# Side-chain replacements in an antibody Fv against a DUF190 domain-containing protein

The target was a DUF190 domain-containing protein from *Aciditerrimonas ferrireducens*.

Target sequence: MATAVERRGGECERARRLVVYATEEDRVGKEPLWSWLVEQARELGLAGATVWRGVDGLGRSGRLRSDRFPDADDGFPMVVEVVDAAERIGRLLEELVAVEPDVLATLEEVDLYRPEAPSHPLDESGDH

Starting Fv, numbered sequentially along each chain: VH: QVQLQQSDAELVKPGASVKISCKASGYIFKYYHMHWAKQKPEQGLEWIGYINPEDGETKYNEKFKGKATLTADKSSSTAYMQLNSLTSEDSAVYFCKRRGFSHWGQGTTLTVSS VL: DIQMTQSPASLSVSVGETVTITCRASENINNVVAWYQQKQGKSPQLLVYAAALLKDGVPSRFSGSGSGTQYSLKINSLQSEDFGSYYCQHYSKNSYTFGGGTRLEIK

Predicted starting complex, target first:
């Protein structure tokens, strides 16, 4: 059962988590793929994206740069994570797959916790 | 919103040349290759080639080398395809298509007739 | 370059039937396949990408499958709005290859 537990003072909502596993050398045109992804997320109205730079990794080609394999061609691993509504994640994934059909990515359904806002919707006439 | 607006239908004579335009809006033009495709009535789609608007790099399907020439103008966000030495075999609908899945121009009908 | 062989070229079927359209690639294309629907006089519309991923908003009666050199588009419980032409596409970073198309007509 994937149902979130509701708590007083906060809410959970269903969201989707996209994680893209790229490298420094992956490109869309002349732009690094990780940078392009952040810009696409912004253009599609996603709330944000987080980019991590890996210190080590093994890619599909076996040629990622790390401290142990400094002459590898691909540069360091670059991981981009985005959590948002399923609809916006879907649009981002479509754009990504179209420009990088060999991309490695994972999708996950998650519950996104948001703290309670300082004000709440009124259920009653309490305006006195 | 992404839009690709192609130039109007053309009626031309054999041996002539034609230049079809594709004006892009709603995205950063230089970030995406512009592809072109040919579709004859009741036949499949044929990929012609692409242009990278940032630097003018092109790649062509071998069948269309010498027939098609692709150019782009970054300042007007417009891609162009010139077709040379037209014959009746060139009569078709031609589409521009931004790299990706969902953004096609409306098509430009070319009729080559004596 | 990679060739895509699509079959059948046409089908005549009734509403409510199940349809399967196939594409064979000339070499392993590792699921880099999209499927499009095209209505008369309009540009193609994406249905499926990456062999099996359904575009948002496309009805669940559409599904893609396959691997290696063999790929299929399946339409369960055909609706009247599903008639038209269907195309498979291999999409690489540097080129596109389309199948020959399948015309789906009302019997």

All structures and binding outcomes described here were computed, and none was measured.

## Heavy-chain D55→G + light-chain D56→N

In the starting design, which served as the reference, heavy-chain D55 formed a salt bridge with target K30, while light-chain D56 grazed target E87 and E94. Grafting both replacements onto the reference loosened its predicted grip. The variant could not be placed reliably. Glycine cannot keep the salt bridge, a plausible cost, but the two replacements were not tested separately.

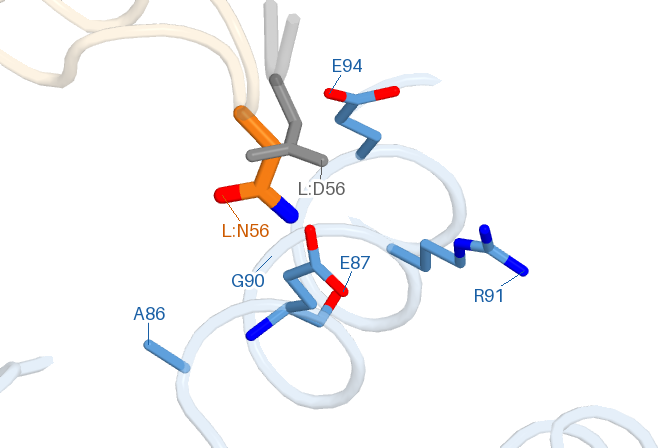
Light-chain D56→N near target E87, R91 and E94, with the old side chain gray, the new one orange and target residues blue. Each close-up shows one of several predicted models, with close polar atoms joined by dashes; a bond that most other predictions lack is treated as absent in the text.

## Heavy-chain Y32→R

Heavy-chain Y32, in CDR-H1, rested against target W36 and hydrogen-bonded to Q40. Its replacement by arginine was of interest because it impaired predicted binding. No dependable pose emerged, but a flexible, charged side chain may have been a poor substitute for a ring lying against tryptophan.

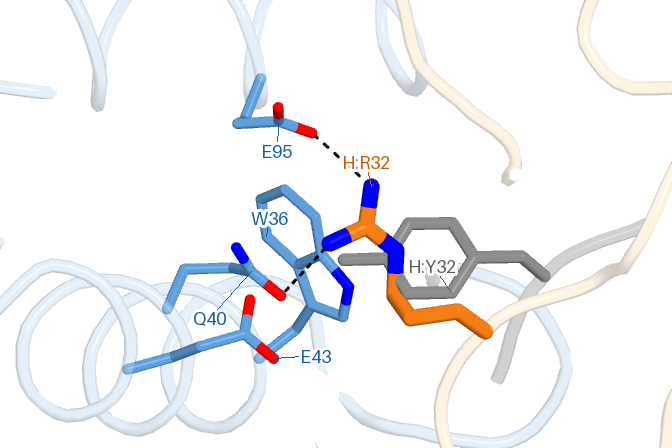
Heavy-chain Y32→R with target W36, Q40, E43 and E95.

## Light-chain N30→L

Light-chain N30, in CDR-L1, made only glancing contact with target R60. With leucine there, the modelled interaction lost strength against the reference. The new contacts were uncertain, although a polar amide may have suited this charged edge better than a hydrocarbon.

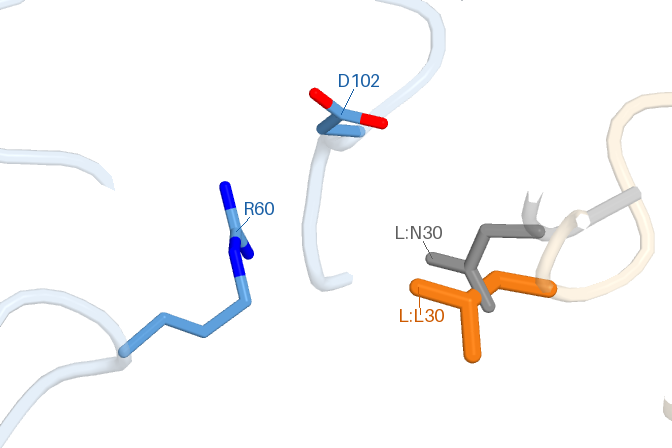
Light-chain N30→L near target R60 and D102.

## Heavy-chain Y32→L

This trial put leucine in place of the tyrosine that contacted target W36 and Q40. The complex was predicted to bind less tightly than the reference, and its geometry was unresolved. Taken with the arginine result, this suggested that neither hydrogen-bonding capacity nor hydrophobicity alone could stand in for tyrosine's ring and hydroxyl.

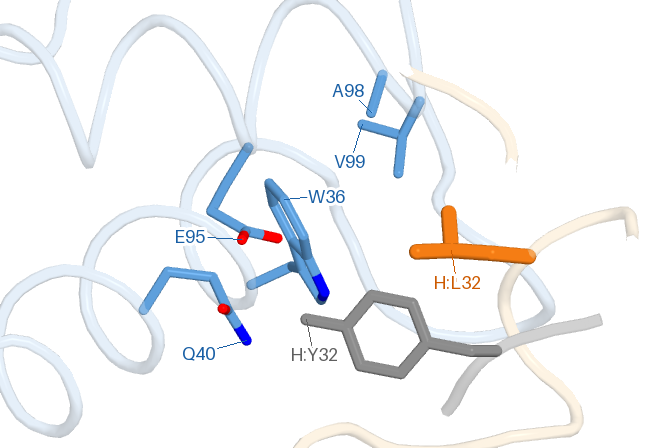
Heavy-chain Y32→L with target W36, Q40, E95 and V99.

## Heavy-chain F101→M

Heavy-chain F101, in CDR-H3, lay against V97 and A98 on a target helix. Introducing methionine loosened the computed grip. The model settled on no clear arrangement, but since methionine is also nonpolar, the ring's broad, rigid face probably mattered in covering these small side chains.

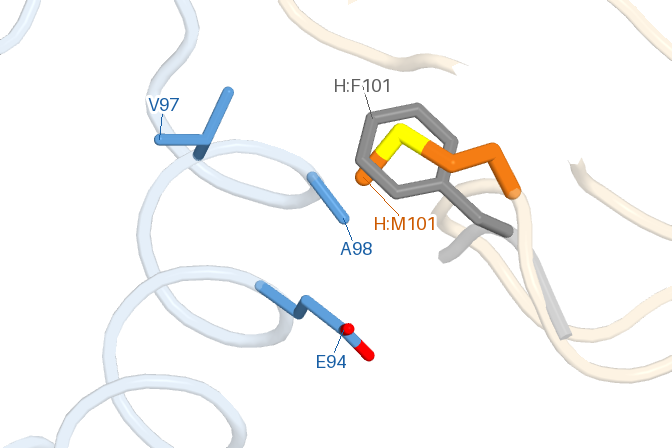
Heavy-chain F101→M, laid onto the reference pose, beside target E94, V97 and A98.

## Heavy-chain G100→I + light-chain K55→R

Heavy-chain G100, in CDR-H3, brushed target A98, and light-chain K55, in CDR-L2, formed a salt bridge with target E94. The pair of replacements merited attention because it weakened predicted binding. No trustworthy pose was obtained. Isoleucine may have crowded the loop, or arginine may have fitted the salt bridge less well despite keeping the charge.

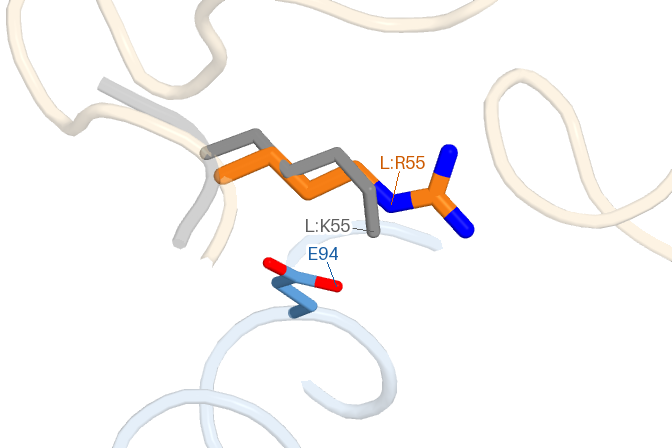
Light-chain K55→R beside target E94.

## Light-chain Y49→N

Light-chain Y49, a framework residue, leaned on target E94 and V97. The asparagine variant's predicted interaction lost strength against the reference. Its contacts could not be assigned, but the shorter side chain probably could not span the same stretch of helix.

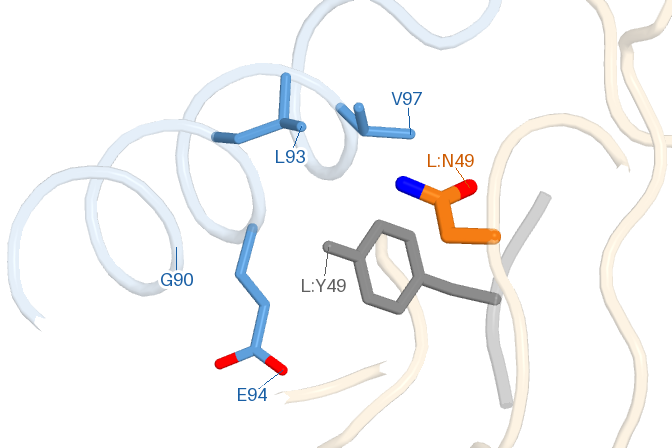
Light-chain Y49→N with target G90, L93, E94 and V97.

## Heavy-chain Y32→Q + light-chain Y49→W

These replacements removed both the heavy-chain tyrosine at target W36 and Q40 and the light-chain tyrosine at target E94 and V97. The complex was expected to bind less tightly than the reference, and it had no well-defined pose. Loss of the heavy-chain ring could have sufficed, so the effect of the bulkier tryptophan remained unknown.

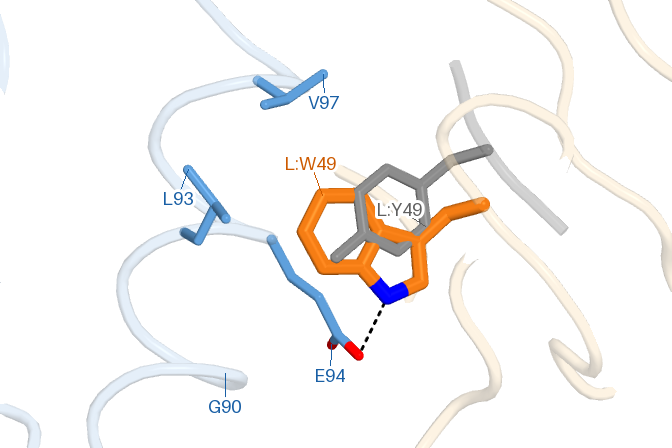
Light-chain Y49→W with target G90, L93, E94 and V97.

## Light-chain Y91→Q

Light-chain Y91, in CDR-L3, covered target V97 and P101. Grafting glutamine onto the reference left its predicted grip essentially unchanged. The glutamine hydrogen-bonded to the backbone of target A98, while light-chain K93 lost its salt bridge with target E100. The new bond may have offset the lost contacts. The replacement was not carried forward.

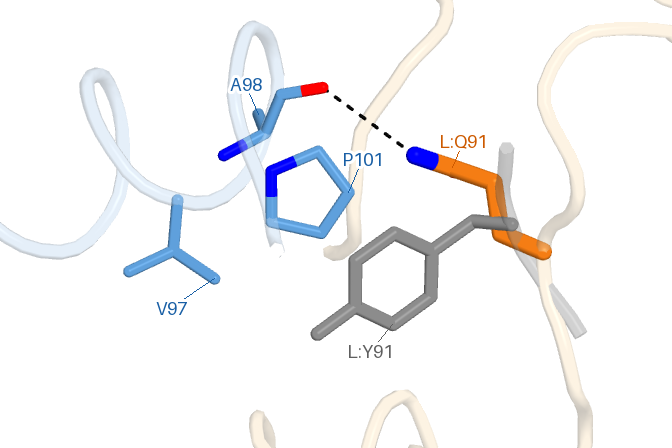
Light-chain Y91→Q beside target V97, A98 and P101.

## Heavy-chain Y31→R

Heavy-chain Y31, in CDR-H1, only skimmed target V28, E31 and E39. Arginine here was notable because it improved predicted binding. It formed salt bridges with target E31 and E43 and lay along E39. Elsewhere, light-chain K93 gained a hydrogen bond to the backbone of target R27, and heavy-chain R99 lost its bond to the backbone of target V99.

A long, positive side chain probably complemented an acidic patch that tyrosine had hardly used. This variant became the reference.

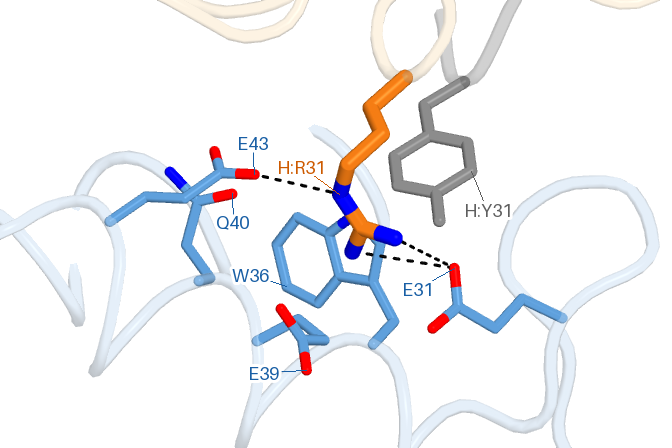
Heavy-chain Y31→R among target E31, E39 and E43.

## Heavy-chain G100→L + light-chain Y49→E

Leucine replaced the glycine next to target A98, and glutamate replaced the tyrosine lying on target E94 and V97. The modelled interaction lost a great deal of strength against the reference, and no reliable pose was found. Charge repulsion from target E94, loss of the ring and crowding of CDR-H3 could each have contributed.

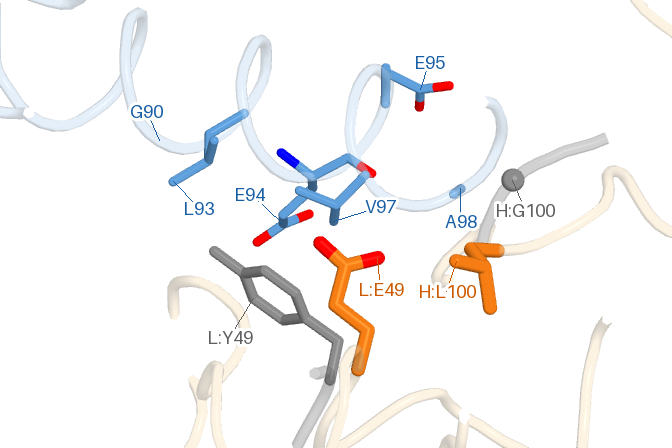
Heavy-chain G100→L + light-chain Y49→E, laid onto the reference pose, near target E94, E95, V97 and A98.

## Heavy-chain E54→D + heavy-chain R99→Q

Heavy-chain E54, in CDR-H2, had no persistent target contact, whereas heavy-chain R99, in CDR-H3, sat against target V99. The doubly replaced Fv was predicted to bind more tightly than the reference.

The aspartate likewise made no lasting contact, and the glutamine still met target V99, so the direct contacts did not explain the gain. Elsewhere, heavy-chain S102 gained a hydrogen bond to target E94, and light-chain L46 settled against the same residue. Less favorably, light-chain D56 approached the like-charged target E87, and light-chain K93 lost its bond to target R27. A small reseating of the Fv may have helped, though neither replacement could be credited alone. Both passed into the new reference.

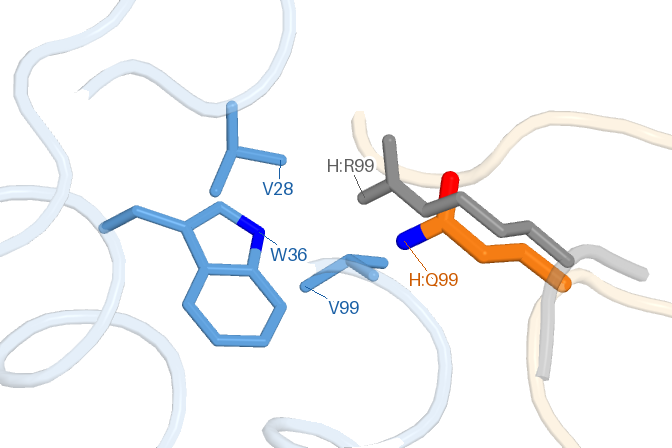
Heavy-chain R99→Q with target V28, W36 and V99.

## Heavy-chain Y32→D + heavy-chain G100→L

Heavy-chain Y32 now lay against and hydrogen-bonded to target Q40 and E43, while heavy-chain G100 lightly touched target E95 and A98. Adding both replacements greatly loosened the predicted grip, leaving the pose undetermined. Aspartate may have been repelled by the nearby glutamates, and leucine may not have fitted where glycine had.

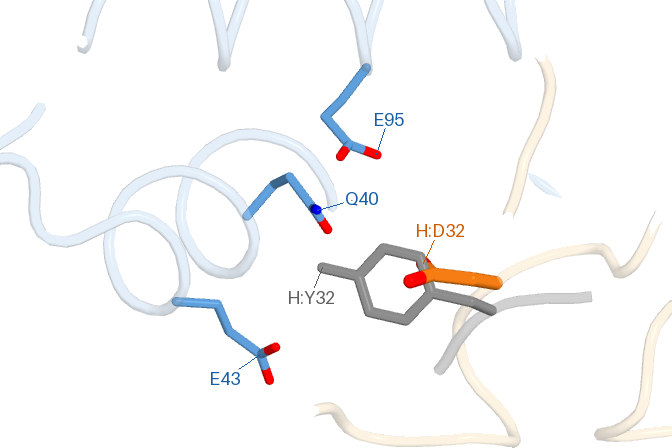
Heavy-chain Y32→D near target Q40, E43 and E95.

## Light-chain V32→K

Light-chain V32, in CDR-L1, rested on target P101. Lysine deserved a look because it improved computed binding. It kept the proline contact and added a salt bridge with target D102, probably because its hydrocarbon stem could serve as valine had while its amine reached the acid.

Heavy-chain Y32 also gained a hydrogen bond to target E95 and moved its packing from target Q40 to V99, and light-chain Y49 bonded to the backbone of target E94. Heavy-chain I28 and R31 lost their packing against target E43 and E39, respectively. The variant became the reference.

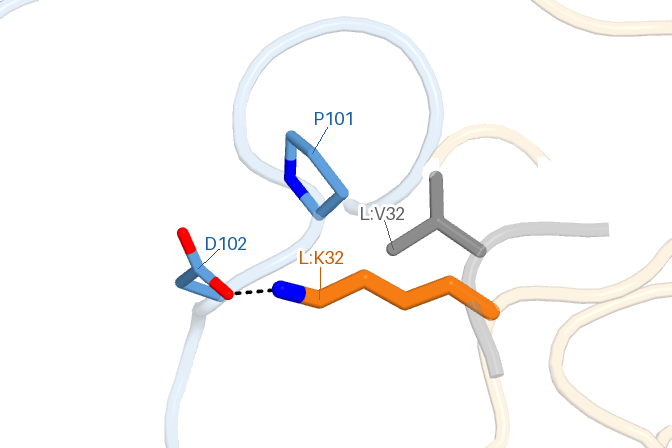
Light-chain V32→K beside target P101 and D102.

## Heavy-chain F101→N

Asparagine replaced the ring that covered target V97 and A98. The predicted interaction was far weaker than that of the reference. The new residue held no stable contact, heavy-chain Q99 came away from target V99, and light-chain Y49 and D56 lost their respective bonds to the target's E94 backbone and R91. As methionine had also fallen short, the ring probably served as a hydrophobic anchor for the surrounding interface.

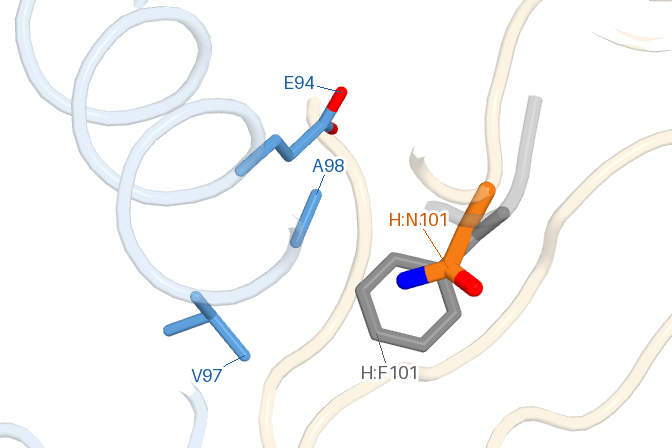
Heavy-chain F101→N with target E94, V97 and A98.

## Heavy-chain Q99→E

Heavy-chain Q99, which lay against target V99, was exchanged for an acid of nearly the same shape. The complex was predicted to bind less tightly than the reference.

The glutamate only grazed target A98 and V99. Heavy-chain Y32 left target V99, light-chain L53 left target L93, and light-chain Y49 lost its backbone bond to target E94. New contacts from light-chain Y49 to target L93, and from light-chain K93 to target E100 and P101, did not compensate. A negative charge was probably costly beside nonpolar residues on an otherwise acidic surface.

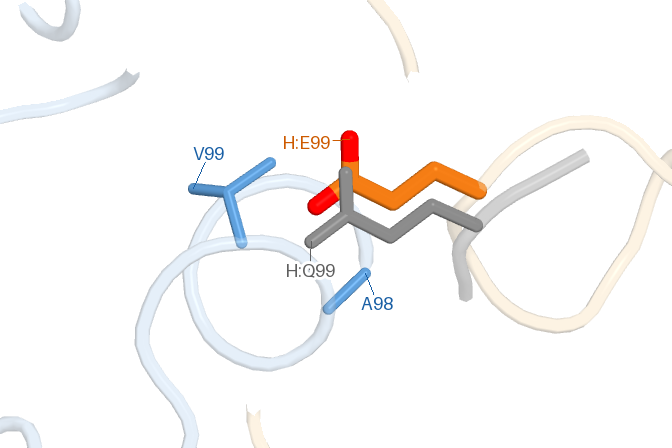
Heavy-chain Q99→E beside target A98 and V99.

## Heavy-chain Q99→Y + heavy-chain S102→R

This trial enlarged both the glutamine against target V99 and the serine hydrogen-bonded to target E94. Grafting the pair onto the reference sharply loosened its predicted grip, and the variant could not be positioned with confidence. Although arginine could in principle pair with the glutamate, either replacement may have overfilled the space between CDR-H3 and the helix.

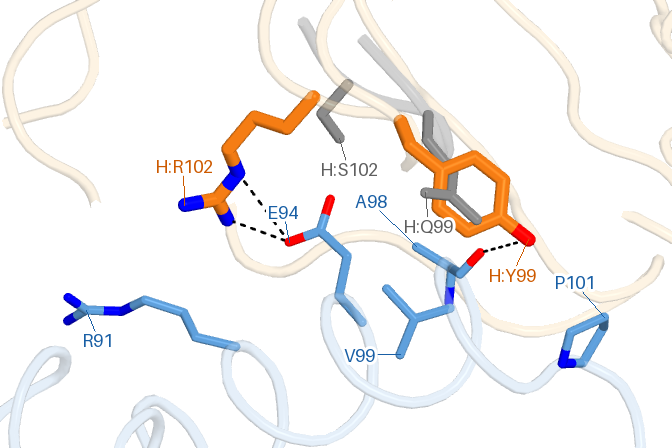
Heavy-chain Q99→Y + S102→R with target R91, E94, A98, V99 and P101.

## Heavy-chain Y31→R + E54→D + R99→Q + light-chain V32→K

The best design overall carried these replacements. Its predicted binding was far better than that of the starting design, although its interface was modelled with only moderate confidence.

Final Fv: VH: QVQLQQSDAELVKPGASVKISCKASGYIFKRYHMHWAKQKPEQGLEWIGYINPDDGETKYNEKFKGKATLTADKSSSTAYMQLNSLTSEDSAVYFCKRQGFSHWGQGTTLTVSS VL: DIQMTQSPASLSVSVGETVTITCRASENINNKVAWYQQKQGKSPQLLVYAAALLKDGVPSRFSGSGSGTQYSLKINSLQSEDFGSYYCQHYSKNSYTFGGGTRLEIK

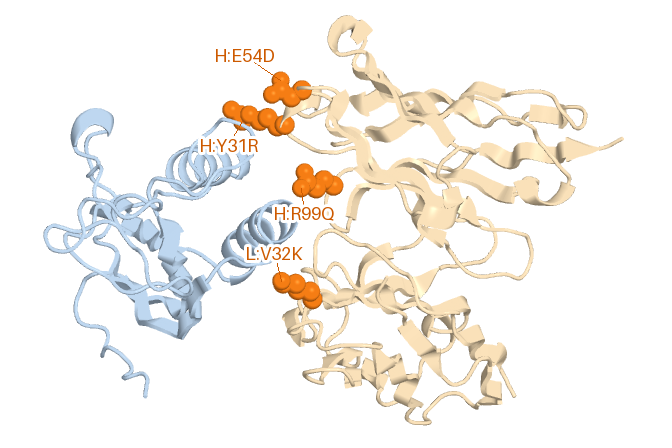
The final complex, with the target pale blue, the Fv pale orange and the side chains that differ from the start as orange spheres.

## What the predictions favored

The predictions favored aromatic cover for the target's nonpolar patch, with heavy-chain F101 on target V97 and A98 and light-chain Y49 on target E94 and V97. Heavy-chain Y32, finally at target E95 and V99, also fared best as tyrosine. Light-chain Y91 was more forgiving and tolerated glutamine. At heavy-chain position 99, neutral glutamine was preferred to glutamate.

Around this core, they favored long, positive side chains facing target acids. Heavy-chain R31 reached target E31 and light-chain K32 reached target D102, each improving predicted binding as a single replacement. They joined the existing salt bridges from heavy-chain R98 to target E95 and from light-chain K55 to target E94, where the small, polar heavy-chain S102 also bonded.

The predictions disfavored removing the rings at heavy-chain positions 32 and 101 or light-chain position 49, and placing leucine at light-chain position 30. Bulk at heavy-chain positions 100 and 102, and new acids facing target glutamates, also appeared best avoided, although that evidence came only from combined replacements.